Designing a minibinder against DNA polymerase III subunit chi

The target was the chi subunit of DNA polymerase III from Novosphingopyxis, with this sequence: MPQVDFYQLTRDPAAAILPVLVQKSLAEGHRVYIAHASEEARDALSEALWNASPESFLAHGEVGSCDEAAQPVLLGSGVIGGNGAQYCAIADGDWREGVDGYQRIFFLFEPDKIEGARAAWKALSAREGWQCHYWKQDGRRWTRAAGSAPLATRVRGR

The starting design was a 63-residue minibinder: MSEEEKELLKLQQERKKLMLKSKGFSKEIQKELSEIGVKLYEIQLILQARNAAEAAAKNGGKN

Folding the sequences together gives this model.
């Protein structure tokens, strides 16, 4: 059942938070596919992944320019690549269909995409077997603003 | 130092050299970084599994 985490990017761009999400995903043993339509943005995201910390080596490659099956993280303009990713990050704020095979989807969008994100929220929250969580940035913190159900709080609803 | 730890250090130095050569990450540099990154990641998984096994052995020794 897909879980979709909506990240409204207000203070920080996608390049600032994706390395943290990727680090956590890899630590959980899950490969990641990062979707962004813009080659320039994918280059910036790749640079952010390489520079996340002096000892970071968030290994990744670009669709069409690497051995995709070997990569724990893959960047491309589509929604599916050749690395067997269990998680997807949609980093350009444009919701895409064809992602129901992922266990978890990080949907990152800037405020100019809020209307499309709200439409996706409504559609996905009504879709049986899908869970949606909405995160807002408050200063440097990310706080959960909404959930559709079953919330993680159905287990922690207290 | 284990053989995996020695290889990790060698690959980290190679990665750092490539990062210094690139001002804008040419496609050739990106390919080289991706290859080194996979090797580093695989070694990290080996070391993480070893550390987890050692921790479990210390906690589970009731025989």
């Amino acid at each position: 059942m897909p879980q979709v985490d909506f990240y409204q990017l207000t203070r920080d761009p996608a390049a600032a938070i994706l390395p943290v999400l990727v680090q956590k995903s890899l630590a959980e043993g899950h490969r990641v596919y990062i979707a962004h339509a813009s080659e320039e943005a994918r280059d910036a995201l790749s640079e952010a992944l390489w520079n996340a910390s002096p000892e970071s080596f968030l290994a990744h490659g670009e669709v069409g320019s690497c051995d995709e099956a070997a990569q724990p993280v893959l960047l491309g303009s589509g929604v599916i690549g050749g690395n067997g990713a269990q998680y997807c990050a949609i980093a350009d704020g444009d919701w895409r269909e064809g992602v129901d095979g992922y266990q978890r989807i990080f949907f990152l969008f800037e405020p100019d995409k809020i209307e499309g994100a709200r439409a996706a929220w409504k559609a996905l929250s009504a879709r049986e077997g899908w869970q949606c969580h909405y995160w807002k940035q408050d200063g440097r913190r990310w706080t959960r603003a909404a959930g559709s159900a079953p919330l993680a709080t159905r287990v922690r609803g207290r | 130092m284990s053989e995996e730890e020695k290889e990790l250090l060698k690959l980290q130095q190679e990665r750092k050299k490539l990062m210094l050569k690139s001002k804008g990450f040419s496609k050739e540099i990106q390919k080289e970084l991706s290859e080194i990154g996979v090797k580093l990641y695989e070694i990290q998984l080996i070391l993480q599994a070893r550390n987890a096994a050692e921790a479990a052995a210390k906690n589970g020794g009731k025989n």

The site combined helical target residues, including E47, W50 and A70, with loop residues from S53 to P72. Two binder helices covered it. From helix 1, L8 and Q12 lay against target F57, M19 met target W50, and R15 hydrogen-bonded to the backbone of target P54 and S56. From helix 2, L40 and Q44 also reached target F57, V38 and Y41 covered target A70, Q71 and P72, and S34 hydrogen-bonded to the backbone of target H60.

Every structure and outcome here was computed, with each effect reflecting how a predicted interface was rated and not a measurement. All mutations were in the binder, and each variant was made from the running best and compared with it.

1. M19R+V38S+Y41F gave a predicted loss. M19 had rested on target W50, V38 on target A70 and Q71, and Y41 on target P72. The variant put a charge at one nonpolar contact, made another small and polar, and removed the tyrosine hydroxyl. No reliable pose emerged to show which mattered.

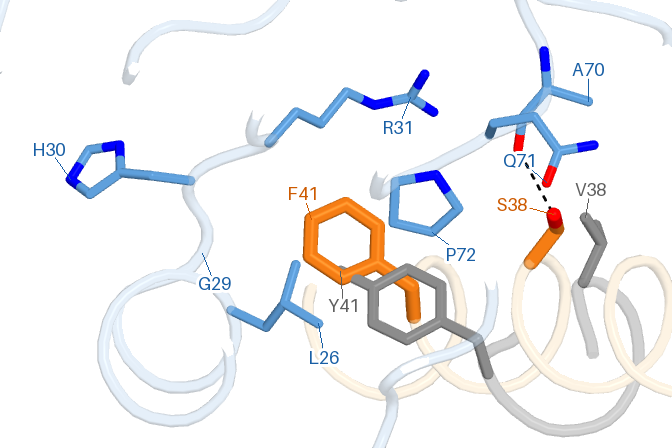
Y41F and V38S near target A70, Q71 and P72, with old side chains in gray, new ones in orange and target residues in blue. Dashes in these pictures mark polar contacts in a single prediction; the text counts only contacts that most of the models share.

2. L8N+R15K+V38Y produced a large predicted loss. Helix 1 gave up the leucine lying on target F57 and the arginine bonded to the target backbone, while a bulky ring replaced the valine at target A70. Crowding was one possibility, but the binder could not be placed with confidence.

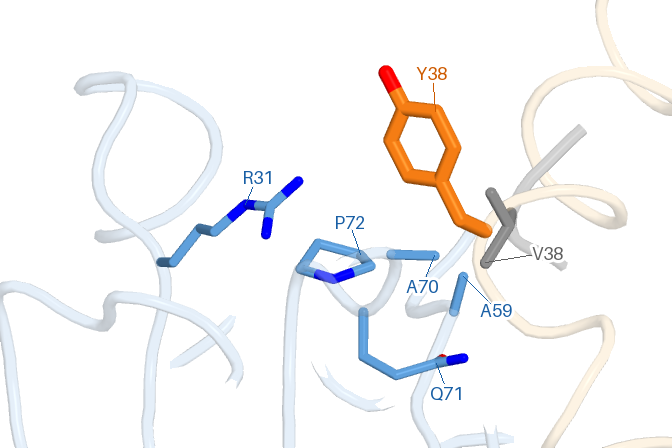
V38Y with target R31, A59, A70, Q71 and P72.

3. With L8F+M19F+L40K, the predicted loss was again large, and the pose uncertain. Rigid rings replaced the helix 1 side chains touching target F57 and W50. On helix 2, lysine brought a charge to where L40 had covered target F57, which may have been costly because burying a charge strips away its water.

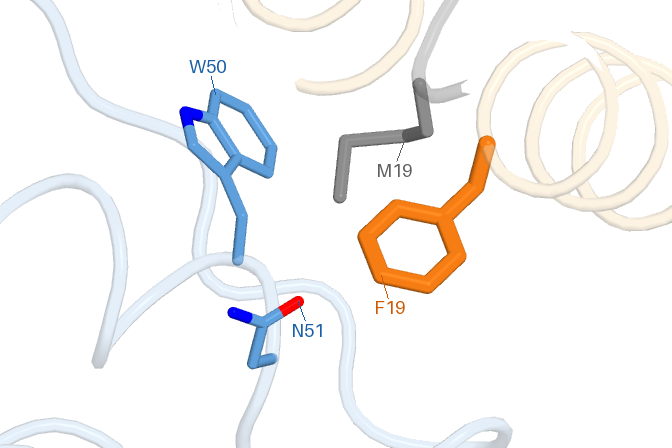
M19F beside target W50 and N51.

4. L9K+S34I+K39I brought a large predicted gain and became the running best. I34 traded the serine's hydrogen bond to target H60 for packing against target C66. K9 grazed target E55, and position 39 made no lasting contact before or after. The pose shifted, so that binder R15 lay on target F57, K16 on target W50, and Q13 bonded to the backbone of target P54. Binder L8 and L33 lost their packing, and K27 its salt bridge to target E39. The new seating may have supplied the gain, but no single mutation could be credited.

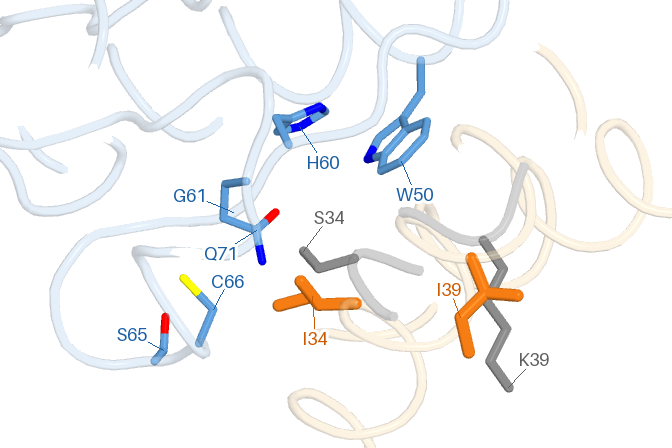
S34I and K39I with target W50, H60, G61, S65, C66 and Q71.

5. K16R+L20E+K31L led to a large predicted loss. In the running best, K16 lay along target W50 and F57 and hydrogen-bonded to the backbone of target S53 and S56, using both its hydrocarbon stem and its amine. L20 covered target E47, W50 and N51, and K31 touched target C66. Arginine may have fitted poorly, or glutamate may have repelled target E47, but no dependable pose was available to tell.

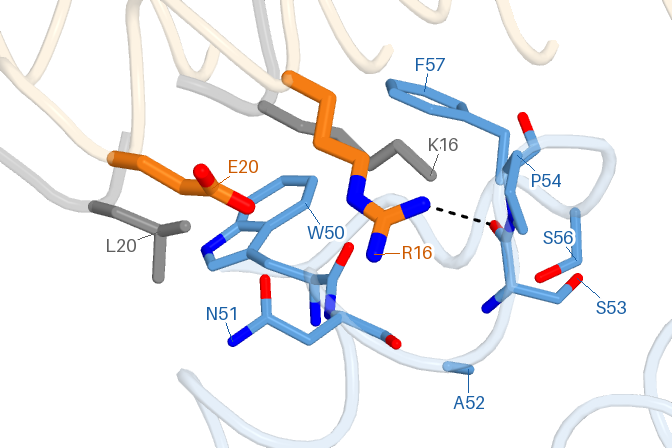
K16R and L20E with target W50, N51, S53, S56 and F57.

6. E35Q+L40Q also came out as a large predicted loss, with no trustworthy placement. On helix 2, E35 had only brushed target D67, whereas L40 had sat against target F57. Together with L40K in variant 3, this suggested that the target's ring needed a nonpolar partner at position 40.

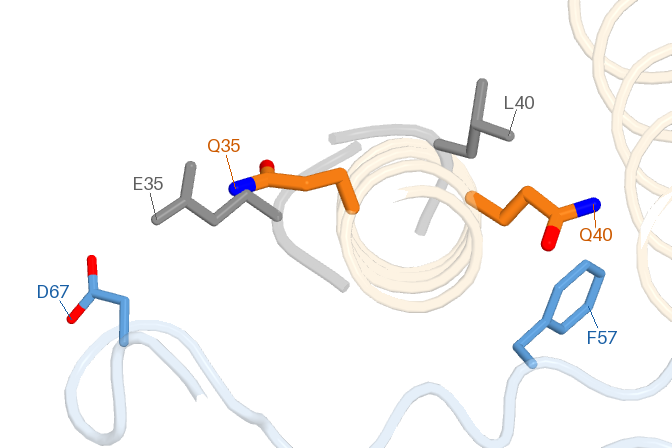
L40Q and E35Q with target F57 and D67.

7. For Q13N+E35N+Y41H, the result was a large predicted loss. The shorter N13 no longer bonded to the backbone of target P54, and N35 had no persistent contact. Y41 had spanned target L26, F57, A59 and P72, but H41 kept only the proline. A smaller, more polar ring probably left this hydrophobic patch poorly covered.

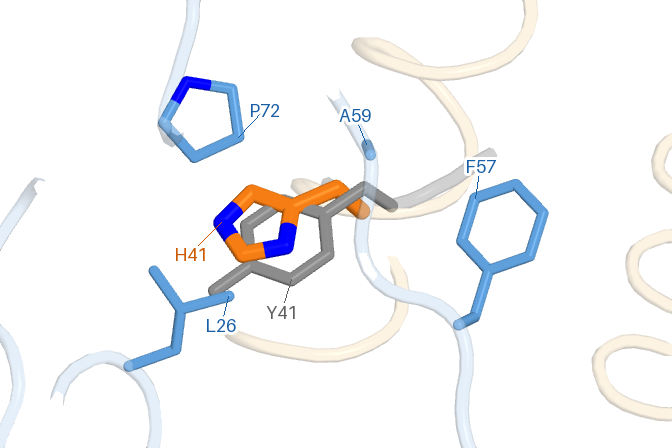
Y41H with target L26, F57, A59 and P72.

8. M19I+G37A caused a large predicted loss. A branched side chain replaced the flexible methionine on target W50, and a methyl group was added where G37 had skimmed target F57 and A59. Glycine can let a helix approach a surface closely, so even alanine may have interfered, although the pose was too uncertain to check.

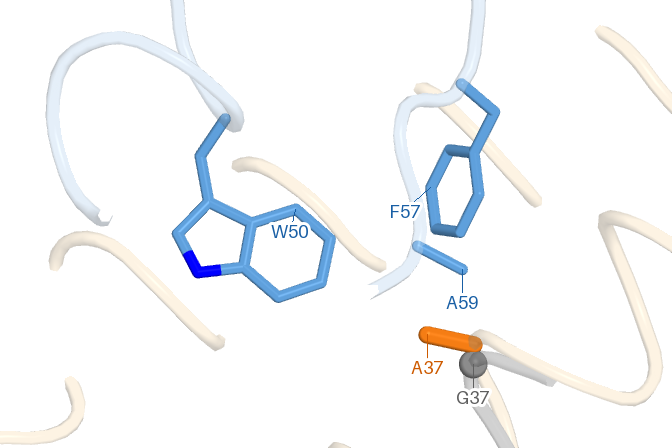
G37A beside target W50, F57 and A59.

9. K9P+G37D registered a predicted loss. P9 lost the light touch on target E55, and proline tends to disrupt helices. D37 pressed against target A59, and the pose moved. Binder R15 and F25 found new contacts with target W50, but K16 lost its packing there and its bond to target S53, while Q13 released target P54. The new contacts apparently did not make up for the old.

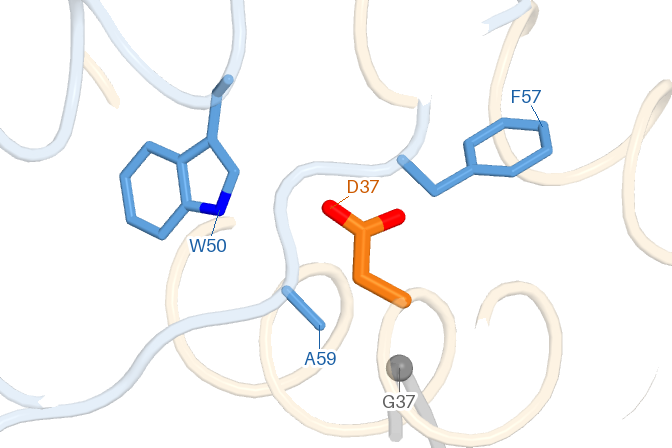
G37D beside target W50, F57 and A59.

10. A large predicted loss followed K31S+G37F. S31 only grazed target S65 and C66, where lysine had packed on the latter. F37 reached target W50 and F57, but the pose shifted, taking binder K16 off target W50 and Q12 off target F57. Although Q12 found new backbone hydrogen bonds, the added ring may have displaced a better arrangement.

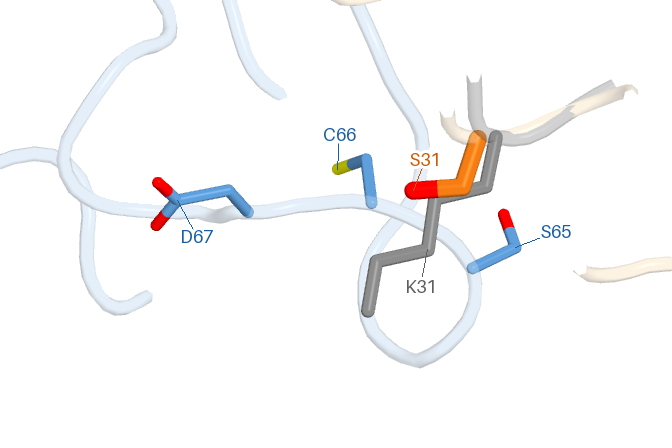
K31S with target S65, C66 and D67.

11. R15N+E35A yielded a large predicted gain and was carried forward as the running best. N15 lay against target F57, as arginine had, and A35 gave up a marginal contact with target D67. These contacts did not explain the gain. Alanine favors helices, and removing an acid near an aspartate could have helped, but charge removal was no guarantee, since variants containing E35Q and E35N had lost ground.

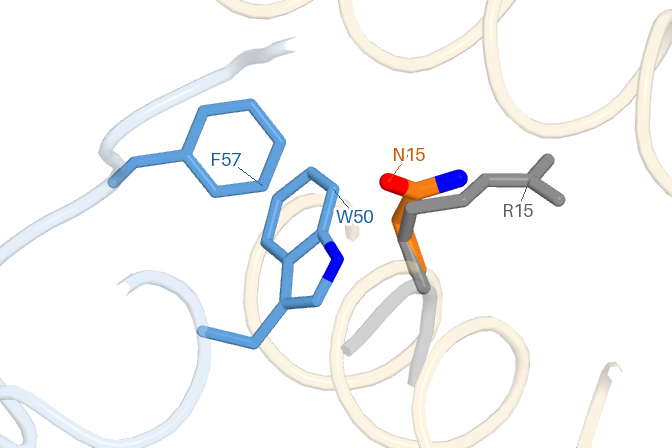
R15N beside target W50 and F57.

12. N15W+K31T resulted in a predicted loss. W15 touched target W50 as well as F57, and binder K16 gained a bond to the backbone of target W50. However, T31 barely reached target S65, where lysine had lain across S65 and C66, and binder K23 lost its salt bridge to target D43. These losses may have outweighed the extra aromatic contact.

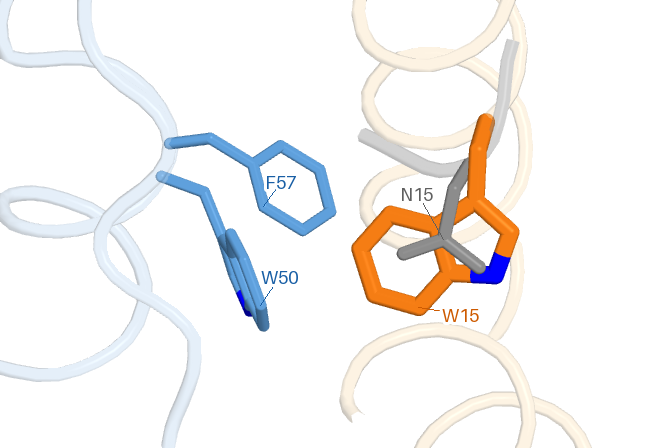
N15W beside target W50 and F57.

13. The outcome of K16A+L20Y+G37R was a large predicted loss. Alanine could supply neither the reach nor the side-chain hydrogen bonds of K16. Tyrosine added bulk at target E47, W50 and N51, and arginine did so where glycine had faced target F57 and A59. With no convincing pose, any of the three could have been responsible.

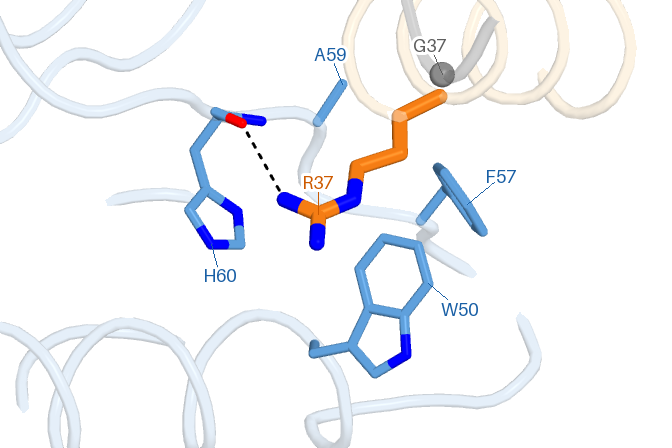
G37R with target W50, F57, A59 and H60.

14. V38T+Y41H+Q44K showed a large predicted loss. T38 stayed on target A70 and added a hydrogen bond to target Q71. H41 retained target L26 and P72 but lost F57 and A59, and K44 gave up the glutamine's faint contact with target F57. As in variant 7, reduced coverage by histidine was a plausible cause.

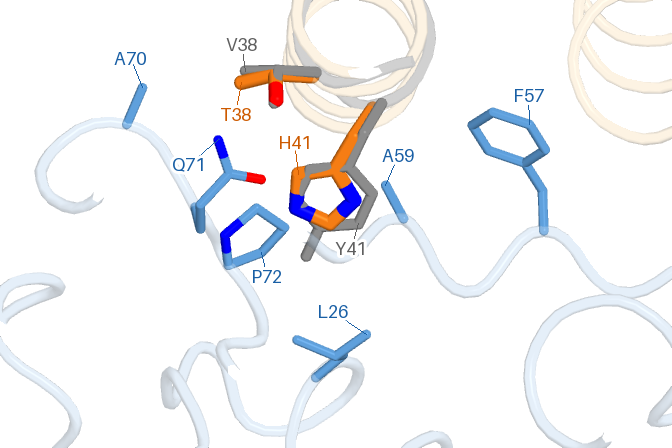
Y41H and V38T with target L26, F57, A59, A70, Q71 and P72.

15. K31L+V38H amounted to a large predicted loss. L31 kept target S65 but lost C66, while H38 remained against target A70 and bonded to its backbone. As with threonine in variant 14, a new hydrogen bond at position 38 came without an overall benefit, perhaps because a polar group pays to shed water there.

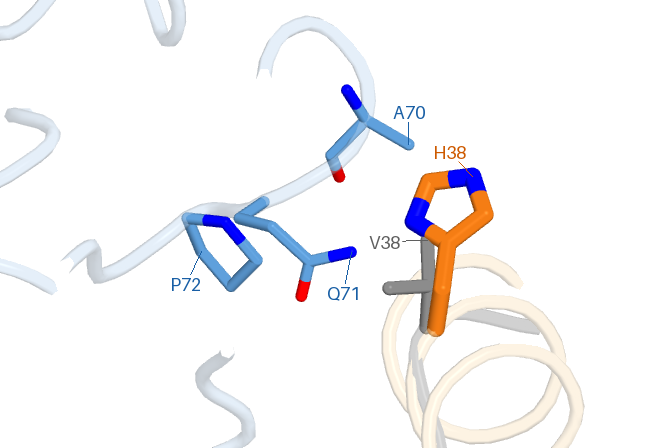
V38H with target A70, Q71 and P72.

16. A52K+A55K left the prediction essentially unchanged, and the running best was kept. Neither of these positions, late in helix 2, made lasting contact with the target as alanine or lysine. The added charges presumably stayed in solvent.

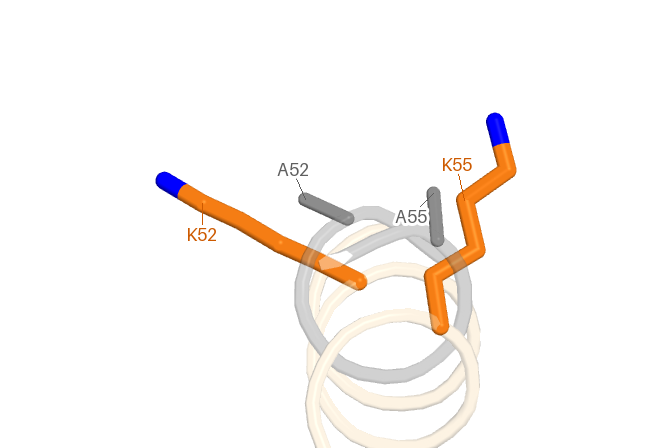
A52K and A55K, with no target residue near enough to draw.

17. L20M+I34V made little predicted difference and was not carried forward. M20 held target E47 and N51, though not W50. V34 lightly touched the target loop around H60, G61 and C66, much as isoleucine had in the running best. Both swaps preserved nonpolar character and roughly the same size, which probably explained the tolerance.

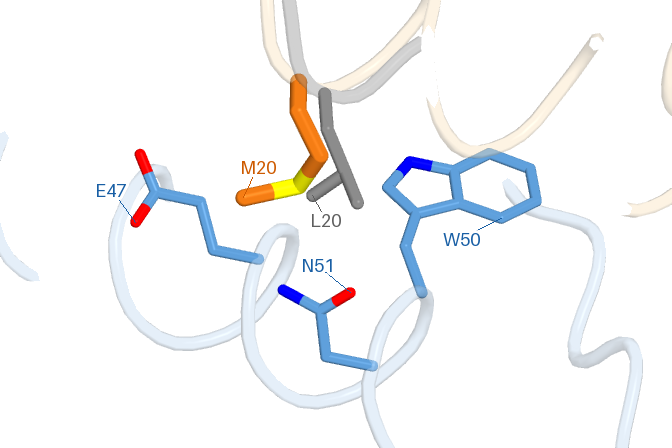
L20M with target E47, W50 and N51.

18. V38M+Y41I incurred a large predicted loss. A longer side chain replaced the valine on target A70, and isoleucine replaced the ring that had stretched from target L26 and F57 to A59 and P72. The pose was unreliable, but both replacements were nonpolar, suggesting that shape mattered here as well as hydrophobicity.

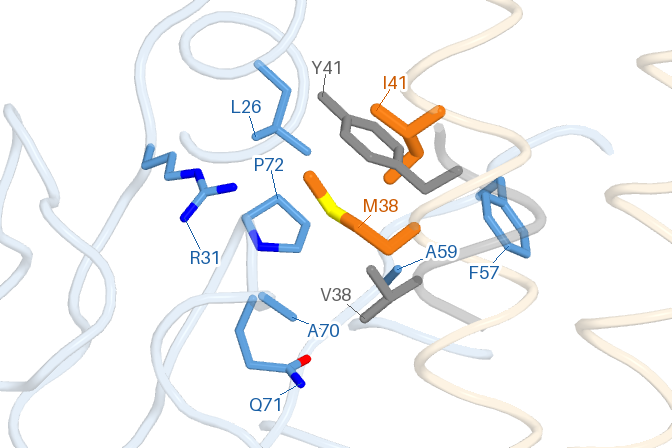
Y41I and V38M with target L26, F57, A59, A70, Q71 and P72.

19. Q12S+M19Q+L20D returned a large predicted loss. S12 and Q19 still met target F57 and W50, respectively, but D20 replaced the leucine's packing with a negative charge close to target E47. The pose shifted, binder N15 left target F57, and K9 took over the bonds from K16 to the backbone of target S53 and S56. Repulsion was a reasonable suspect, consistent with L20E in variant 5.

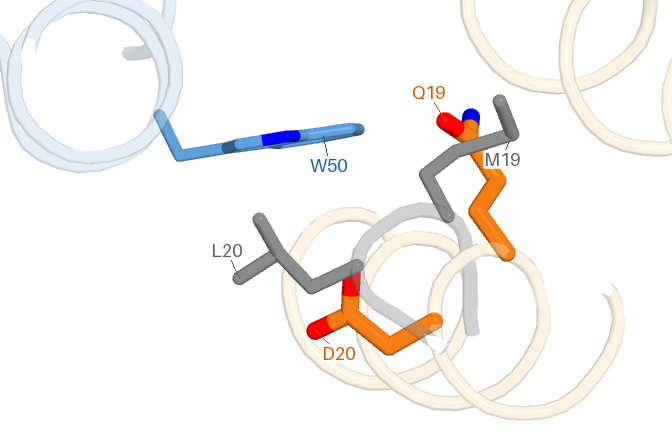
L20D and M19Q near target W50, with the old binder laid onto the new pose.

The best design overall was variant 11, which carried L9K+R15N+S34I+E35A+K39I and showed a large predicted gain over the start, with a confidently modelled interface. Its sequence was: MSEEEKELKKLQQENKKLMLKSKGFSKEIQKELIAIGVILYEIQLILQARNAAEAAAKNGGKN

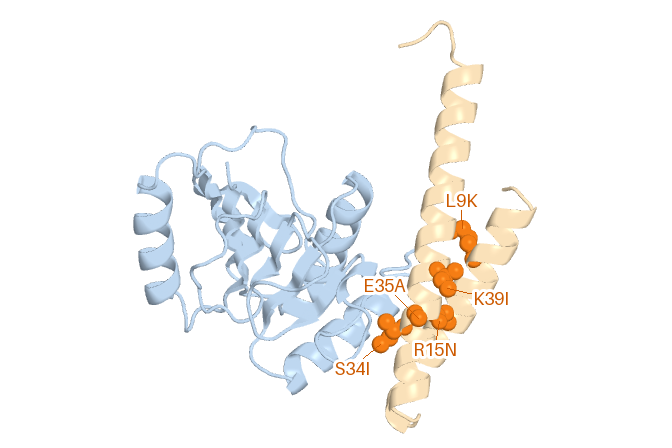
The whole final complex, with the target in pale blue, the binder in pale orange and side chains that differ from the start as orange spheres.

The predictions favored a binder that surrounded target W50 and F57 while following the neighboring loops closely. On helix 1, that meant Q12 and a modest side chain such as N15 against target F57, methionine at 19 on target W50, and leucine or methionine at 20. Lysine at 16 covered both rings and bonded to the target's loop backbone, and K23 paired with target D43. On helix 2, they favored the long K31 over target S65 and C66, isoleucine or valine at 34, alanine at 35, glycine at 37, compact V38 on target A70, nonpolar L40 on target F57, and Y41 across target L26, F57, A59 and P72. Positions 52 and 55 tolerated charge.

The changes to avoid, by these predictions, were an acid at 20, any added bulk at 37, polar or larger residues at 38, polar residues at 40, and smaller side chains at 16, 31 or 41. Because every variant combined mutations, these preferences remained inferences from recurring patterns.